# Sequence changes in a nanobody against a pentatricopeptide repeat-containing protein

The target was a pentatricopeptide repeat-containing protein from *Phaseolus angularis*, possibly a single domain of it. Residues are numbered sequentially along each chain shown.

Target sequence: MSNKQKIHLHCHSRPPSPDHDNVHNSVSQFRSMFHMRPLPSIYQFGQILGSLTRMKHYSTTTSLFKQMELKGIQSNLVILNIVIYCFWSLS

Starting nanobody: QVQLQESGGGLVQPGGSLRLSCSASGSISSILLMGWYRQALGKQRELVANILRDGRTIYIDSVKGRFTISRDNAKNMVYLQMNSLKPEDTAVYFCNALTDDPSGPYGLSQYWGQGTQVTVSS

Predicted structure:
């Protein structure tokens, strides 16, 4: 009970929203993962970054990656490729 | 699904040249970028060069001016021309593709070739 509630707790009560709400929820989820103990797997971070990249939210993706680096969460090759793609897409 | 096939590795003397080739087949319209990575014995796999569909390129500093990545979109080929080779370039070289894949675990997918050995021996 003590830990699972924070993972499943969401601001509820509403049906799925337009893309803006989906991006907001993805960003909020990603940032909340920094505070989880134990830390989520690098796979879970990558799933959110990949989803944002598919939705073409390139600058959001690069911003979240930078936050991940600042917190010392080590990337893998998949995430690095995603971020390189996003950087080039912004140029 | 994307399949990558590499060729062109081998043994060369320092200062020599090699040209690596990578052919892509399958769902190639979904490819967002392609590139070359390398892994030396006992080290992590590292980026060497990437190329986007529009021809923009990126290189790590240690290969700039010596290596050239290029693409033939008509043939779905990516090349790595490696000049002025040094012993520190010795590694297995892997072709890589990042694709759009809505059904994949990241909504994107990554594909690797089998690797081709490059050995620069004095």
């Amino acid at each position: 009970m003590s830990n699972k509630q924070k993972i499943h707790l969401h601001c509820h009560s509403r049906p799925p929203s337009p893309d803006h709400d989906n991006v907001h929820n993805s960003v909020s989820q990603f940032r909340s993962m920094f505070h989880m103990r134990p830390l989520p797997s690098i796979y879970q971070f990558g799933q959110i970054l990949g989803s944002l990249t598919r939705m073409k939210h390139y600058s959001t993706t690069t911003s979240l990656f930078k936050q991940m680096e600042l917190k010392g969460i080590q990337s893998n090759l998949v995430i690095l490729n995603i971020v390189i793609y996003c950087f080039w897409s912004l140029s | 699904q994307v399949q990558l096939q590499e060729s062109g590795g081998g043994l060369v003397q320092p200062g020599g040249s090699l040209r690596l080739s990578c052919s892509a087949s399958g769902s190639i319209s979904s490819i967002l970028l392609m590139g070359w990575y390398r892994q030396a014995l006992g080290k992590q796999r590292e980026l060497v060069a990437n190329i986007l569909r529009d021809g923009r390129t990126i290189y790590i500093d240690s290969v700039k001016g010596r290596f050239t990545i290029s693409r033939d979109n008509a043939k779905n080929m990516v090349y790595l021309q490696m000049n002025s080779l040094k012993p520190e370039d010795t590694a297995v070289y892997f072709c890589n593709a990042l694709t759009d894949d809505p059904s994949g675990p990241y909504g994107l997918s990554q594909y690797w070739g089998q690797g081709t050995q490059v050995t620069v021996s004095s």

Every structure and every effect on binding reported here was computed, taken from how a structure prediction model scored the interface; none was measured.

## Round 1: L98I

Leu98, in CDR3 of the nanobody, was replaced by Ile. The variant ranked lower than the starting design, which was kept. Neither version was placed reliably on the target, so there were no dependable contacts to compare. Ile and Leu are equally greasy and alike in size, and nothing in the models explains the predicted loss.

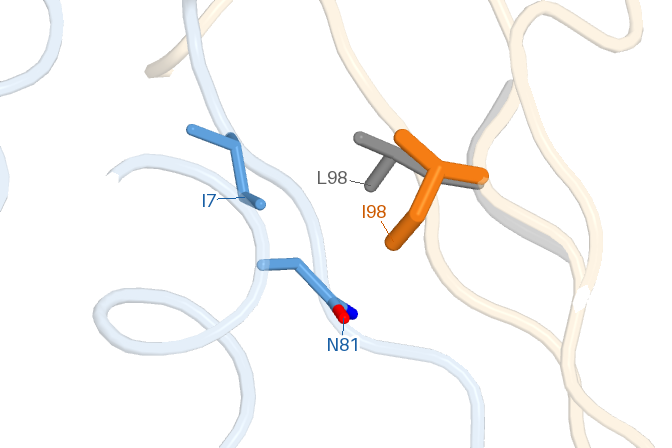
L98I in close-up, with the old binder laid onto the new pose: old side chain gray, new one orange, and target residues Ile7 and Asn81 blue. Only one of the repeated predictions is pictured each time, with dashes for its possible hydrogen bonds; the description keeps to bonds found in a majority of the models.

## Round 2: D101W/L108F

Two CDR3 residues were changed together, Asp101 to Trp and Leu108 to Phe. The double mutant ranked higher and became the current lead. The starting design had offered no trustworthy contacts, whereas now Phe108 packed against Gly50, Thr53, Arg54 and Ile82 of the target, and Trp101 just reached Arg54. The broad aromatic ring of Phe108 probably helped to cover that patch, but the two mutations were not separated.

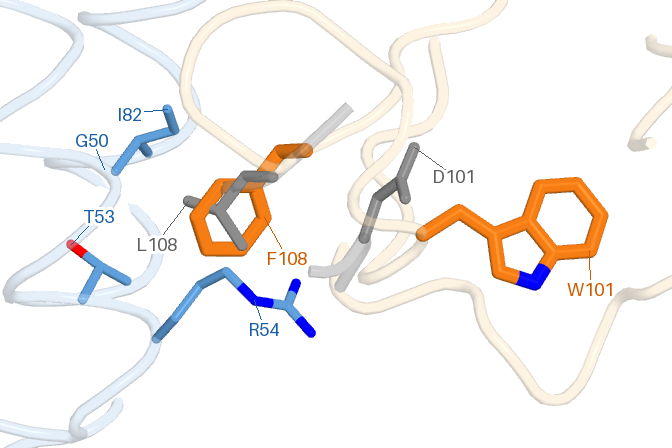
D101W and L108F in close-up, with target residues Gly50, Thr53, Arg54 and Ile82.

## Round 3: L32D/Y106F/F108V

This round combined L32D in CDR1 with Y106F and F108V in CDR3. The modelled interaction became far weaker, and the current lead was retained. In the lead, Leu32 lay against target Tyr85, and Phe108 covered the Gly50 to Arg54 stretch and Ile82. Tyr106 sat among Tyr43, Gly46, Gln47, Val78, Ile79 and Ile82, with a hydrogen bond to Asn76. The triple mutant had no dependable placement. A charge at 32, a lost hydroxyl at 106 and a smaller side chain at 108 could each have contributed.

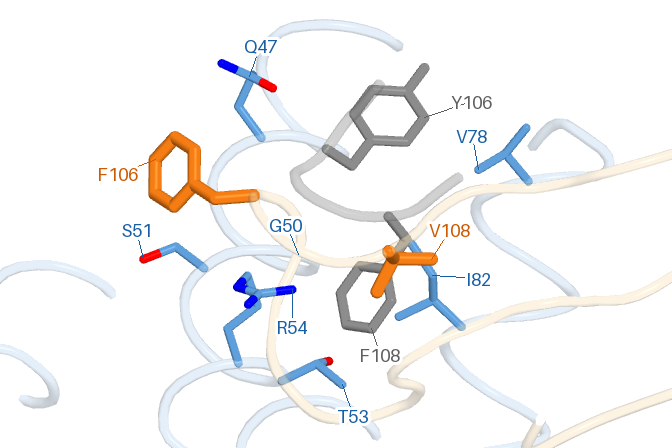
Y106F and F108V in close-up, the variant laid onto the earlier design's pose, with target residues Gln47, Gly50, Ser51, Thr53, Arg54, Val78 and Ile82.

## Round 4: L98K/P102Y/G107P

Three CDR3 mutations came together: Leu98 to Lys, Pro102 to Tyr and Gly107 to Pro. The result was far inferior by the score, so the lead did not change. Leu98 had rested on target residues Asn81 and Ile82, Pro102 had made slight contact with Arg54, and the backbone of Gly107 had hydrogen-bonded to Arg54. All of this was lost along with a reliable pose. Lys probably suited the greasy surface of Ile82 poorly, though its share of the loss cannot be isolated.

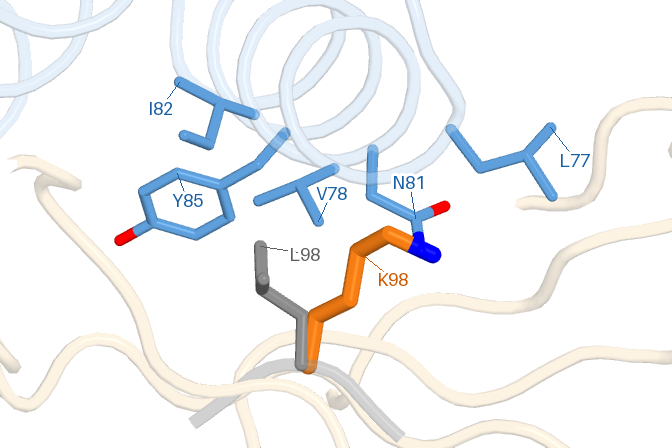
L98K in close-up, the variant laid onto the earlier design's pose, with target residues Leu77, Val78, Asn81, Ile82 and Tyr85.

## Round 5: D100G/G107D

Asp100 became Gly and Gly107 became Asp, both in CDR3. This pair was predicted to impair binding severely and was not carried forward. In the lead, both residues had used their backbones to hydrogen-bond to target Arg54; in the variant, no contact could be relied on. The swap kept the overall charge of the loop but moved the acidic group, which suggests that its position mattered. The models do not show which mutation did the damage.

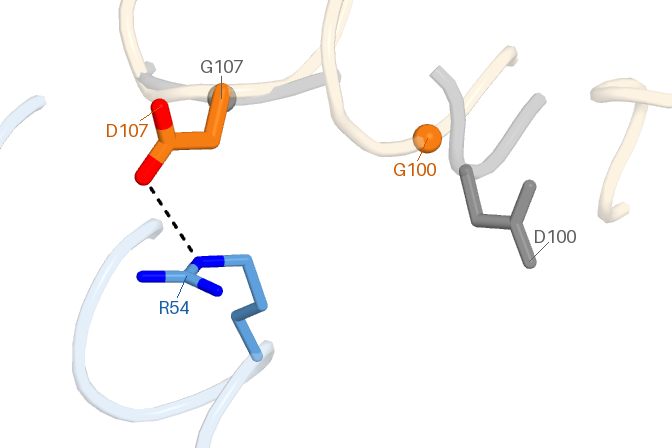
D100G and G107D in close-up, with target residue Arg54.

## Round 6: L32F/P105S/F108L

The next combination was L32F in CDR1 with P105S and F108L in CDR3. It ranked far lower than the current lead, which stayed in place. Before the change, Leu32 met Tyr85, Pro105 lightly touched Val78, and Phe108 packed against Gly50, Thr53, Arg54 and Ile82. Afterwards the model no longer held the nanobody in a dependable position. Leu at 108 offers less surface than Phe and Ser at 105 is more polar than Pro, so either may have contributed, as may the bulkier residue at 32.

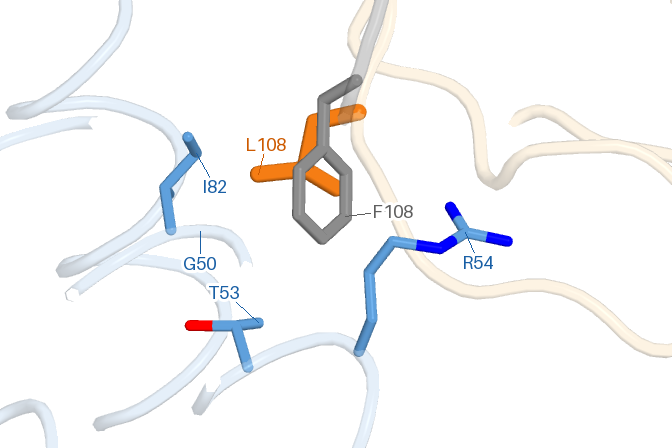
F108L in close-up, the variant laid onto the earlier design's pose, with target residues Gly50, Thr53, Arg54 and Ile82.

## Round 7: L98F

Leu98 in CDR3 was changed to Phe, alone. The modelled interaction got stronger, and L98F joined the current lead. Leu98 had packed against Asn81 and Ile82 of the target; Phe98 kept both and added Tyr85. Tyr106 gave up its contact with Ile82. The larger aromatic side chain probably filled this patch more completely, outweighing that small loss.

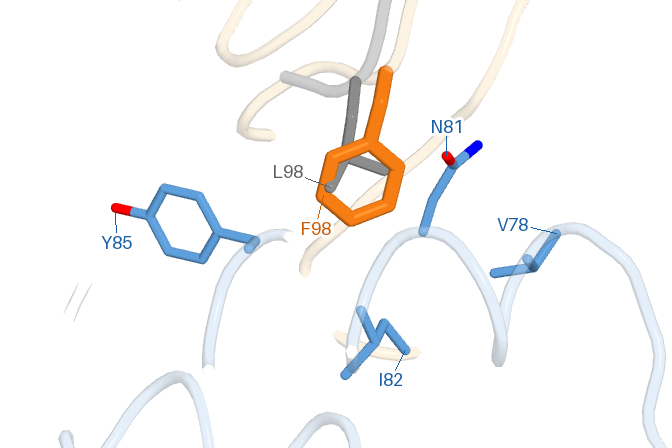
L98F in close-up, with target residues Val78, Asn81, Ile82 and Tyr85.

## Round 8: L52N

In CDR2, Leu52 was replaced by Asn. This single mutation brought a large predicted gain and was carried forward. Both side chains packed against target Trp88, so the direct contact hardly explains the effect. The differences lay nearby: Asn50 now reached Ile84, and Tyr106 touched Ile79 and Ile82, while Pro102 lost its packing on Arg54. The smaller, polar Asn may have let the surrounding residues settle better.

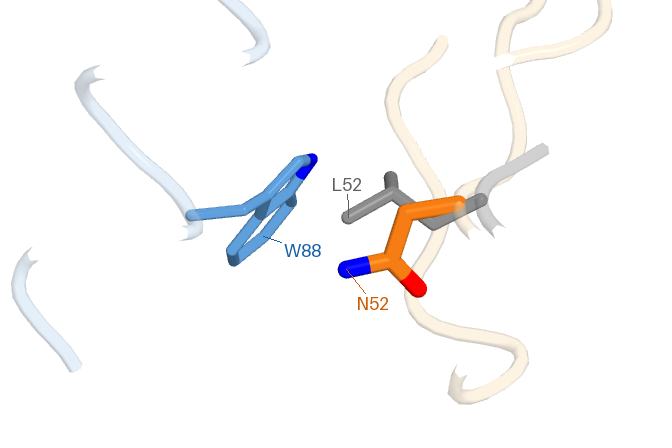
L52N in close-up, with target residue Trp88.

## Round 9: F98L

Phe98 was returned to Leu, now with Asn52 present. The variant was inferior by the score, and Phe98 remained in the lead. Leu98 still packed against Asn81 and Ile82 but no longer reached Tyr85. Leu33 and Asn50 gained contact with Trp88, while Ile58 lost Ile84. The shorter, non-aromatic side chain probably covered the target less well, in keeping with the gain from L98F.

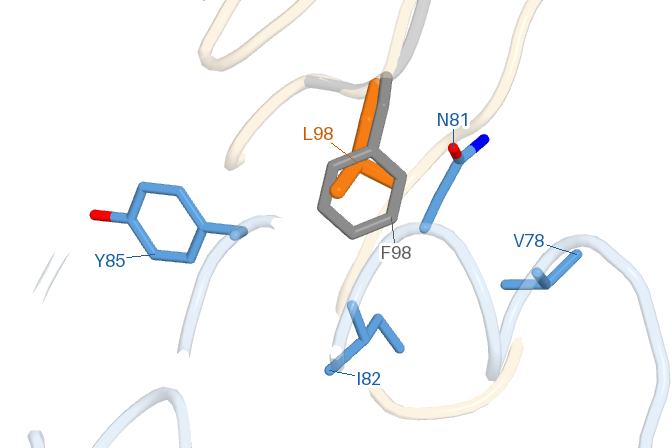
F98L in close-up, with target residues Val78, Asn81, Ile82 and Tyr85.

## Round 10: T57I

Thr57, in CDR2, was changed to Ile. Predicted binding was essentially unchanged, and the mutation was not adopted. Both residues no more than grazed Trp88 of the target. With so little contact on either side of the exchange, a greasier side chain probably had little to act on.

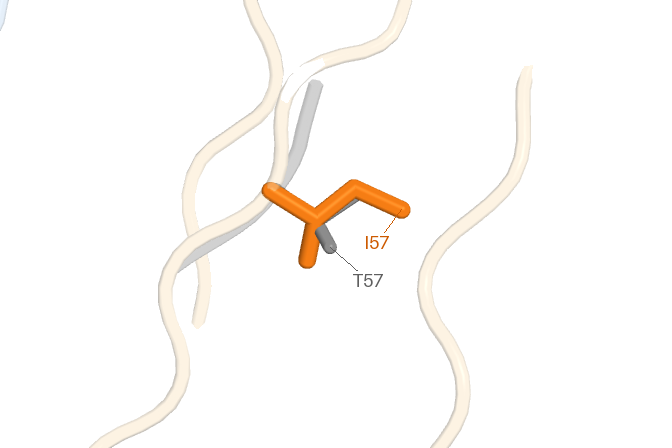
T57I in close-up; no target residue was close enough to be drawn.

## Round 11: L32Y/R56H/P102N

This variant joined L32Y in CDR1, R56H in CDR2 and P102N in CDR3. It was predicted to impair binding greatly, leaving the lead as it was. Arg56 had packed against Trp88 and hydrogen-bonded to Ser91, Leu32 had rested on Tyr85, and Pro102 had brushed Arg54. None of these contacts survived in a reliable form. His is shorter than Arg and may not have replaced both of its interactions, but the other two mutations could be equally responsible.

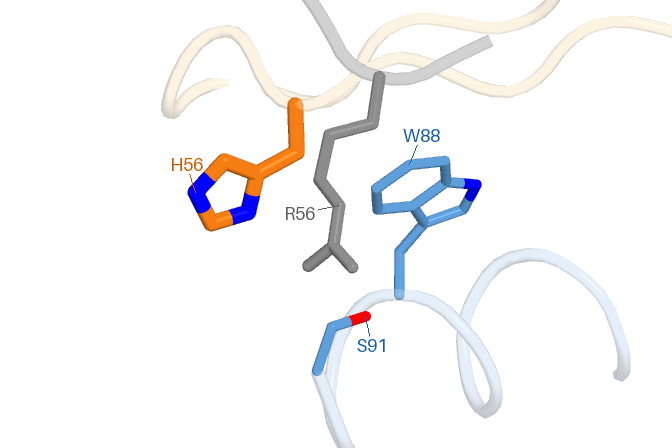
R56H in close-up, with target residues Trp88 and Ser91.

## Round 12: N52M/P102D/Q110M

Asn52 in CDR2 became Met, while Pro102 and Gln110 in CDR3 became Asp and Met. The combination ranked far lower and was dropped. Met52 still lay on Trp88, and Arg56 gained a hydrogen bond to the backbone of Trp88. Met110 packed against Leu77 and Val78 but lost Gln110's hydrogen bond to Asn81. Asp102 made no lasting contact, Asn50 lost Ile84, and Asn96 lost its own hydrogen bond to Asn81. Fewer polar links to Asn81 probably weakened the modelled interface.

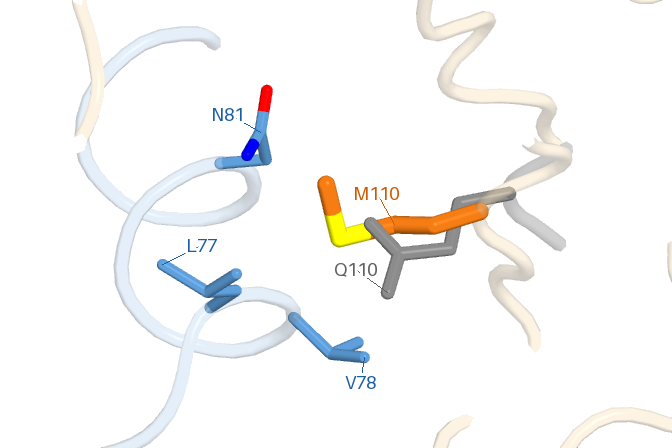
Q110M in close-up, with target residues Leu77, Val78 and Asn81.

## Round 13: F98W

Phe98 in CDR3 was enlarged to Trp, with nothing else altered. The predicted loss was large, and Phe98 was kept. Phe98 had contacted Asn81, Ile82 and Tyr85, whereas the Trp98 variant had no dependable pose. Since both residues are aromatic, the extra bulk of Trp is the likelier problem.

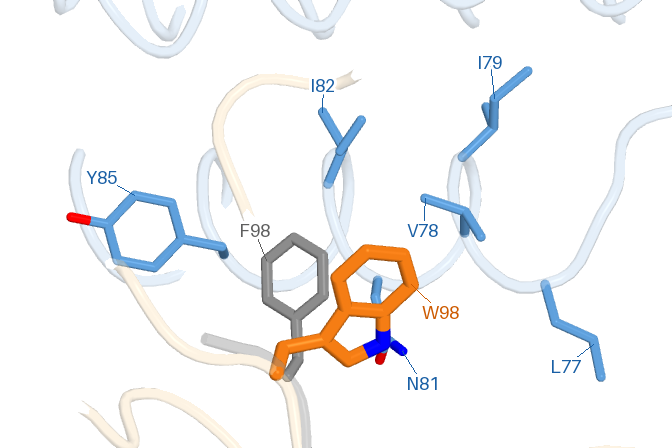
F98W in close-up, the variant laid onto the earlier design's pose, with target residues Leu77, Val78, Ile79, Asn81, Ile82 and Tyr85.

## Round 14: L32D/F98L

L32D in CDR1 was paired with F98L in CDR3. The pair ranked far below the current lead, which was retained. Leu32 and Phe98 had both packed against target Tyr85, and Phe98 had also covered Asn81 and Ile82; these contacts could no longer be trusted. F98L alone had cost less and kept a usable pose, so Asp32, which sets a charge beside an aromatic ring, probably added to the loss.

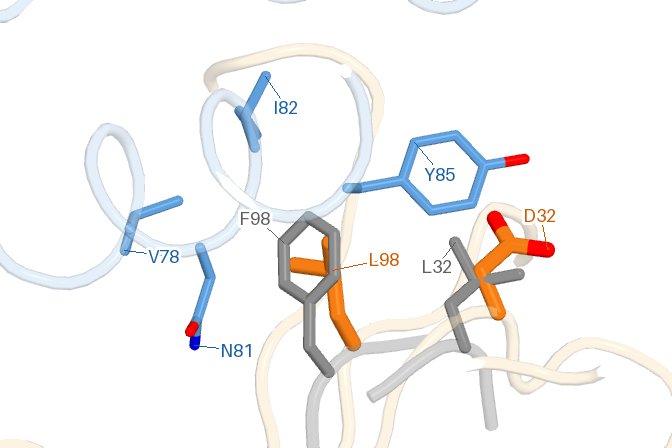
L32D and F98L in close-up, with target residues Val78, Asn81, Ile82 and Tyr85.

## Round 15: L33F/F98L/Y106L

Three mutations were combined: L33F in CDR1, and F98L and Y106L in CDR3. The modelled interaction got weaker, and the lead stood. Phe33 kept Leu33's contacts with Asn81, Ile84 and Tyr85 and added Trp88, but Leu98 retained only Asn81. Leu106 still met Tyr43, Gly46, Gln47 and Val78, yet lost Ile79, Ile82 and the hydrogen bond to Asn76. Leu cannot replace Tyr's hydroxyl, which probably contributed, alongside the known cost of F98L.

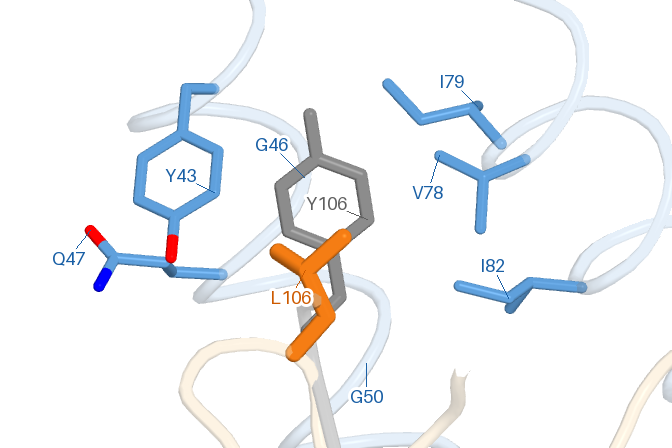
Y106L in close-up, with target residues Tyr43, Gly46, Gln47, Gly50, Val78, Ile79 and Ile82.

## Round 16: L32D/F98Y/Y106H

L32D in CDR1 was tested together with F98Y and Y106H in CDR3. The triple mutant was far inferior by the score and was set aside. The lead's contacts from Leu32 to Tyr85, from Phe98 to Asn81, Ile82 and Tyr85, and from Tyr106 to its broad pocket had no reliable counterpart. The charge at 32 may again have been unfavorable; the effects of Tyr98 and His106 cannot be told apart from it.

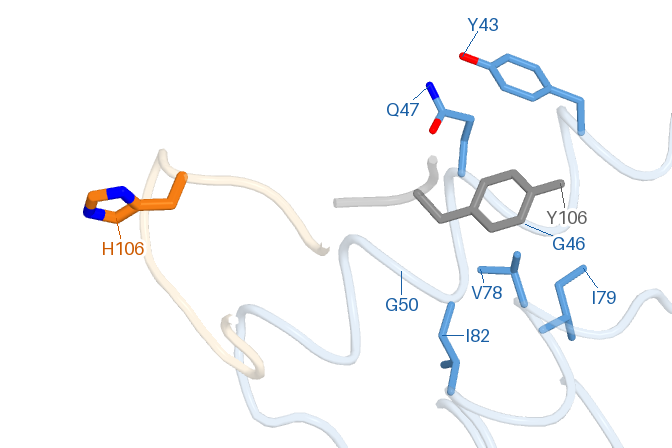
Y106H in close-up, the variant laid onto the earlier design's pose, with target residues Tyr43, Gly46, Gln47, Gly50, Val78, Ile79 and Ile82.

## Round 17: L33Y/Q110I

Leu33 in CDR1 became Tyr and Gln110 in CDR3 became Ile. Together they were predicted to impair binding strongly, so neither was kept. Tyr33 actually gained contacts: hydrogen bonds to the side chain and backbone of Asn81, and packing against Trp88. Ile110 touched Val78 and Asn81 but could not keep Gln110's hydrogen bond. Leu47 lost Leu80, and Asn50 lost both Asn81 and Ile84. These losses may have outweighed the gains, though the contacts do not fully account for so large a drop.

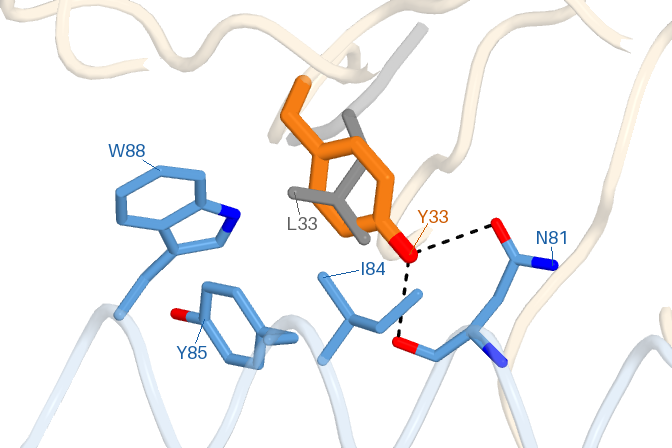
L33Y in close-up, with target residues Asn81, Ile84, Tyr85 and Trp88.

## Round 18: L32F

Leu32 in CDR1 was changed to Phe on its own. The variant ranked far lower, and Leu32 was retained. Both side chains packed against target Tyr85, so the listed contacts do not explain the result. The greater size of Phe may have been hard to accommodate.

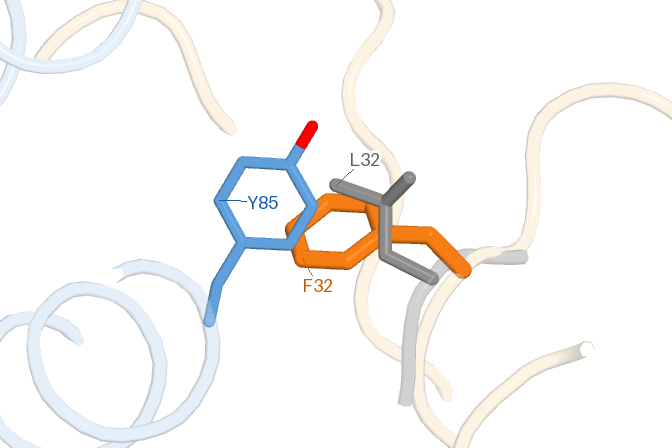
L32F in close-up, with target residue Tyr85.

## Round 19: W101D/P105L/G107Q

Three CDR3 residues were changed: Trp101 back to the original Asp, Pro105 to Leu and Gly107 to Gln. The combination was superior by the score and became the current lead. Trp101 had held no lasting contact, while Asp101 came just within reach of Arg54. Leu105 packed against Tyr43 and Val78, where Pro105 had only skimmed Val78. Gln107 kept the backbone hydrogen bond to Arg54 and added side-chain packing against it. The larger side chains at 105 and 107 probably helped by covering more of the target, but the three contributions were not separated.

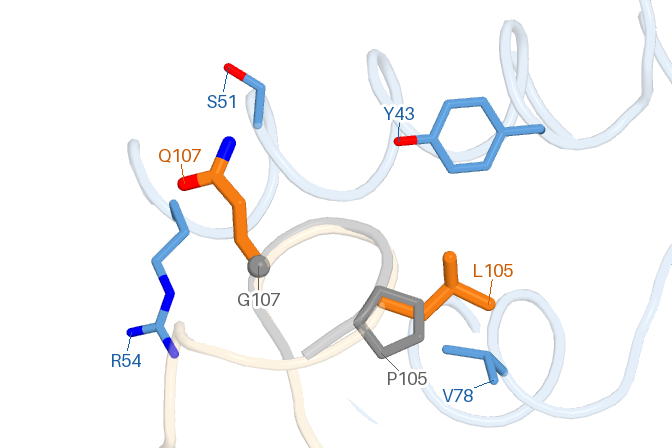
P105L and G107Q in close-up, with target residues Tyr43, Ser51, Arg54 and Val78.

## The best design

The round 19 variant was the best overall and ranked far higher than the starting nanobody. It differed from the start by L52N/L98F/P105L/G107Q/L108F, and its predicted placement was confident.

Final nanobody: QVQLQESGGGLVQPGGSLRLSCSASGSISSILLMGWYRQALGKQRELVANINRDGRTIYIDSVKGRFTISRDNAKNMVYLQMNSLKPEDTAVYFCNAFTDDPSGLYQFSQYWGQGTQVTVSS

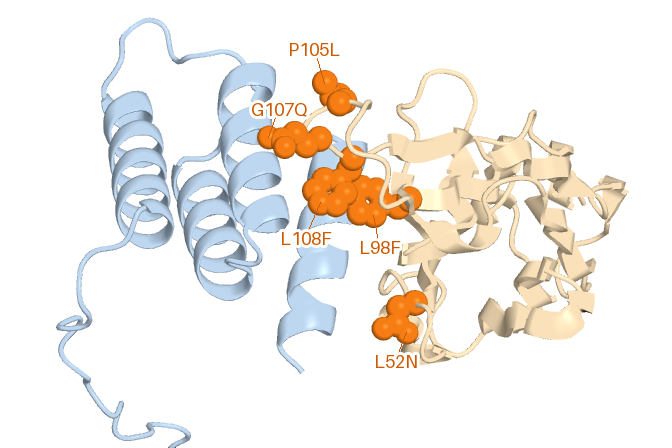
The whole final complex, target pale blue and binder pale orange, with side chains that differ from the start shown as orange spheres.

## What this target wants from a binder

The predictions favored a CDR3 that covers the target's greasy helix surface while meeting its polar residues. Position 98 had the clearest preference: Phe beat Leu in both directions, and Trp was much worse. Lys and Tyr failed there only in combinations, so their own effects remain uncertain. At 108, Phe appeared in every successful design from round 2 onward, while Val and Leu appeared only in losing combinations. Tyr106 joined broad packing to a hydrogen bond with Asn76, and no combination replacing it did well.

Around Arg54, the final model placed a salt bridge from Asp100 and both packing and a backbone hydrogen bond from Gln107. Pro or Asp at 107 is best avoided, with the caution that each was tested alongside other changes. Leu at 105 looked promising on the same terms. Position 101 was unresolved, since Trp and Asp each arrived within a winning combination.

In CDR1, Leu32 facing Tyr85 was best left alone: Phe was much worse by itself, and every combination with Asp or Tyr there also lost heavily. Leu33 was likewise never improved upon. In CDR2, a small polar Asn at 52 was strongly favored over Leu beside Trp88, Arg56 was worth keeping for Trp88, and position 57 seemed tolerant. Gln110, which hydrogen-bonds to Asn81, was better not exchanged for a purely greasy residue, although both such attempts carried other mutations.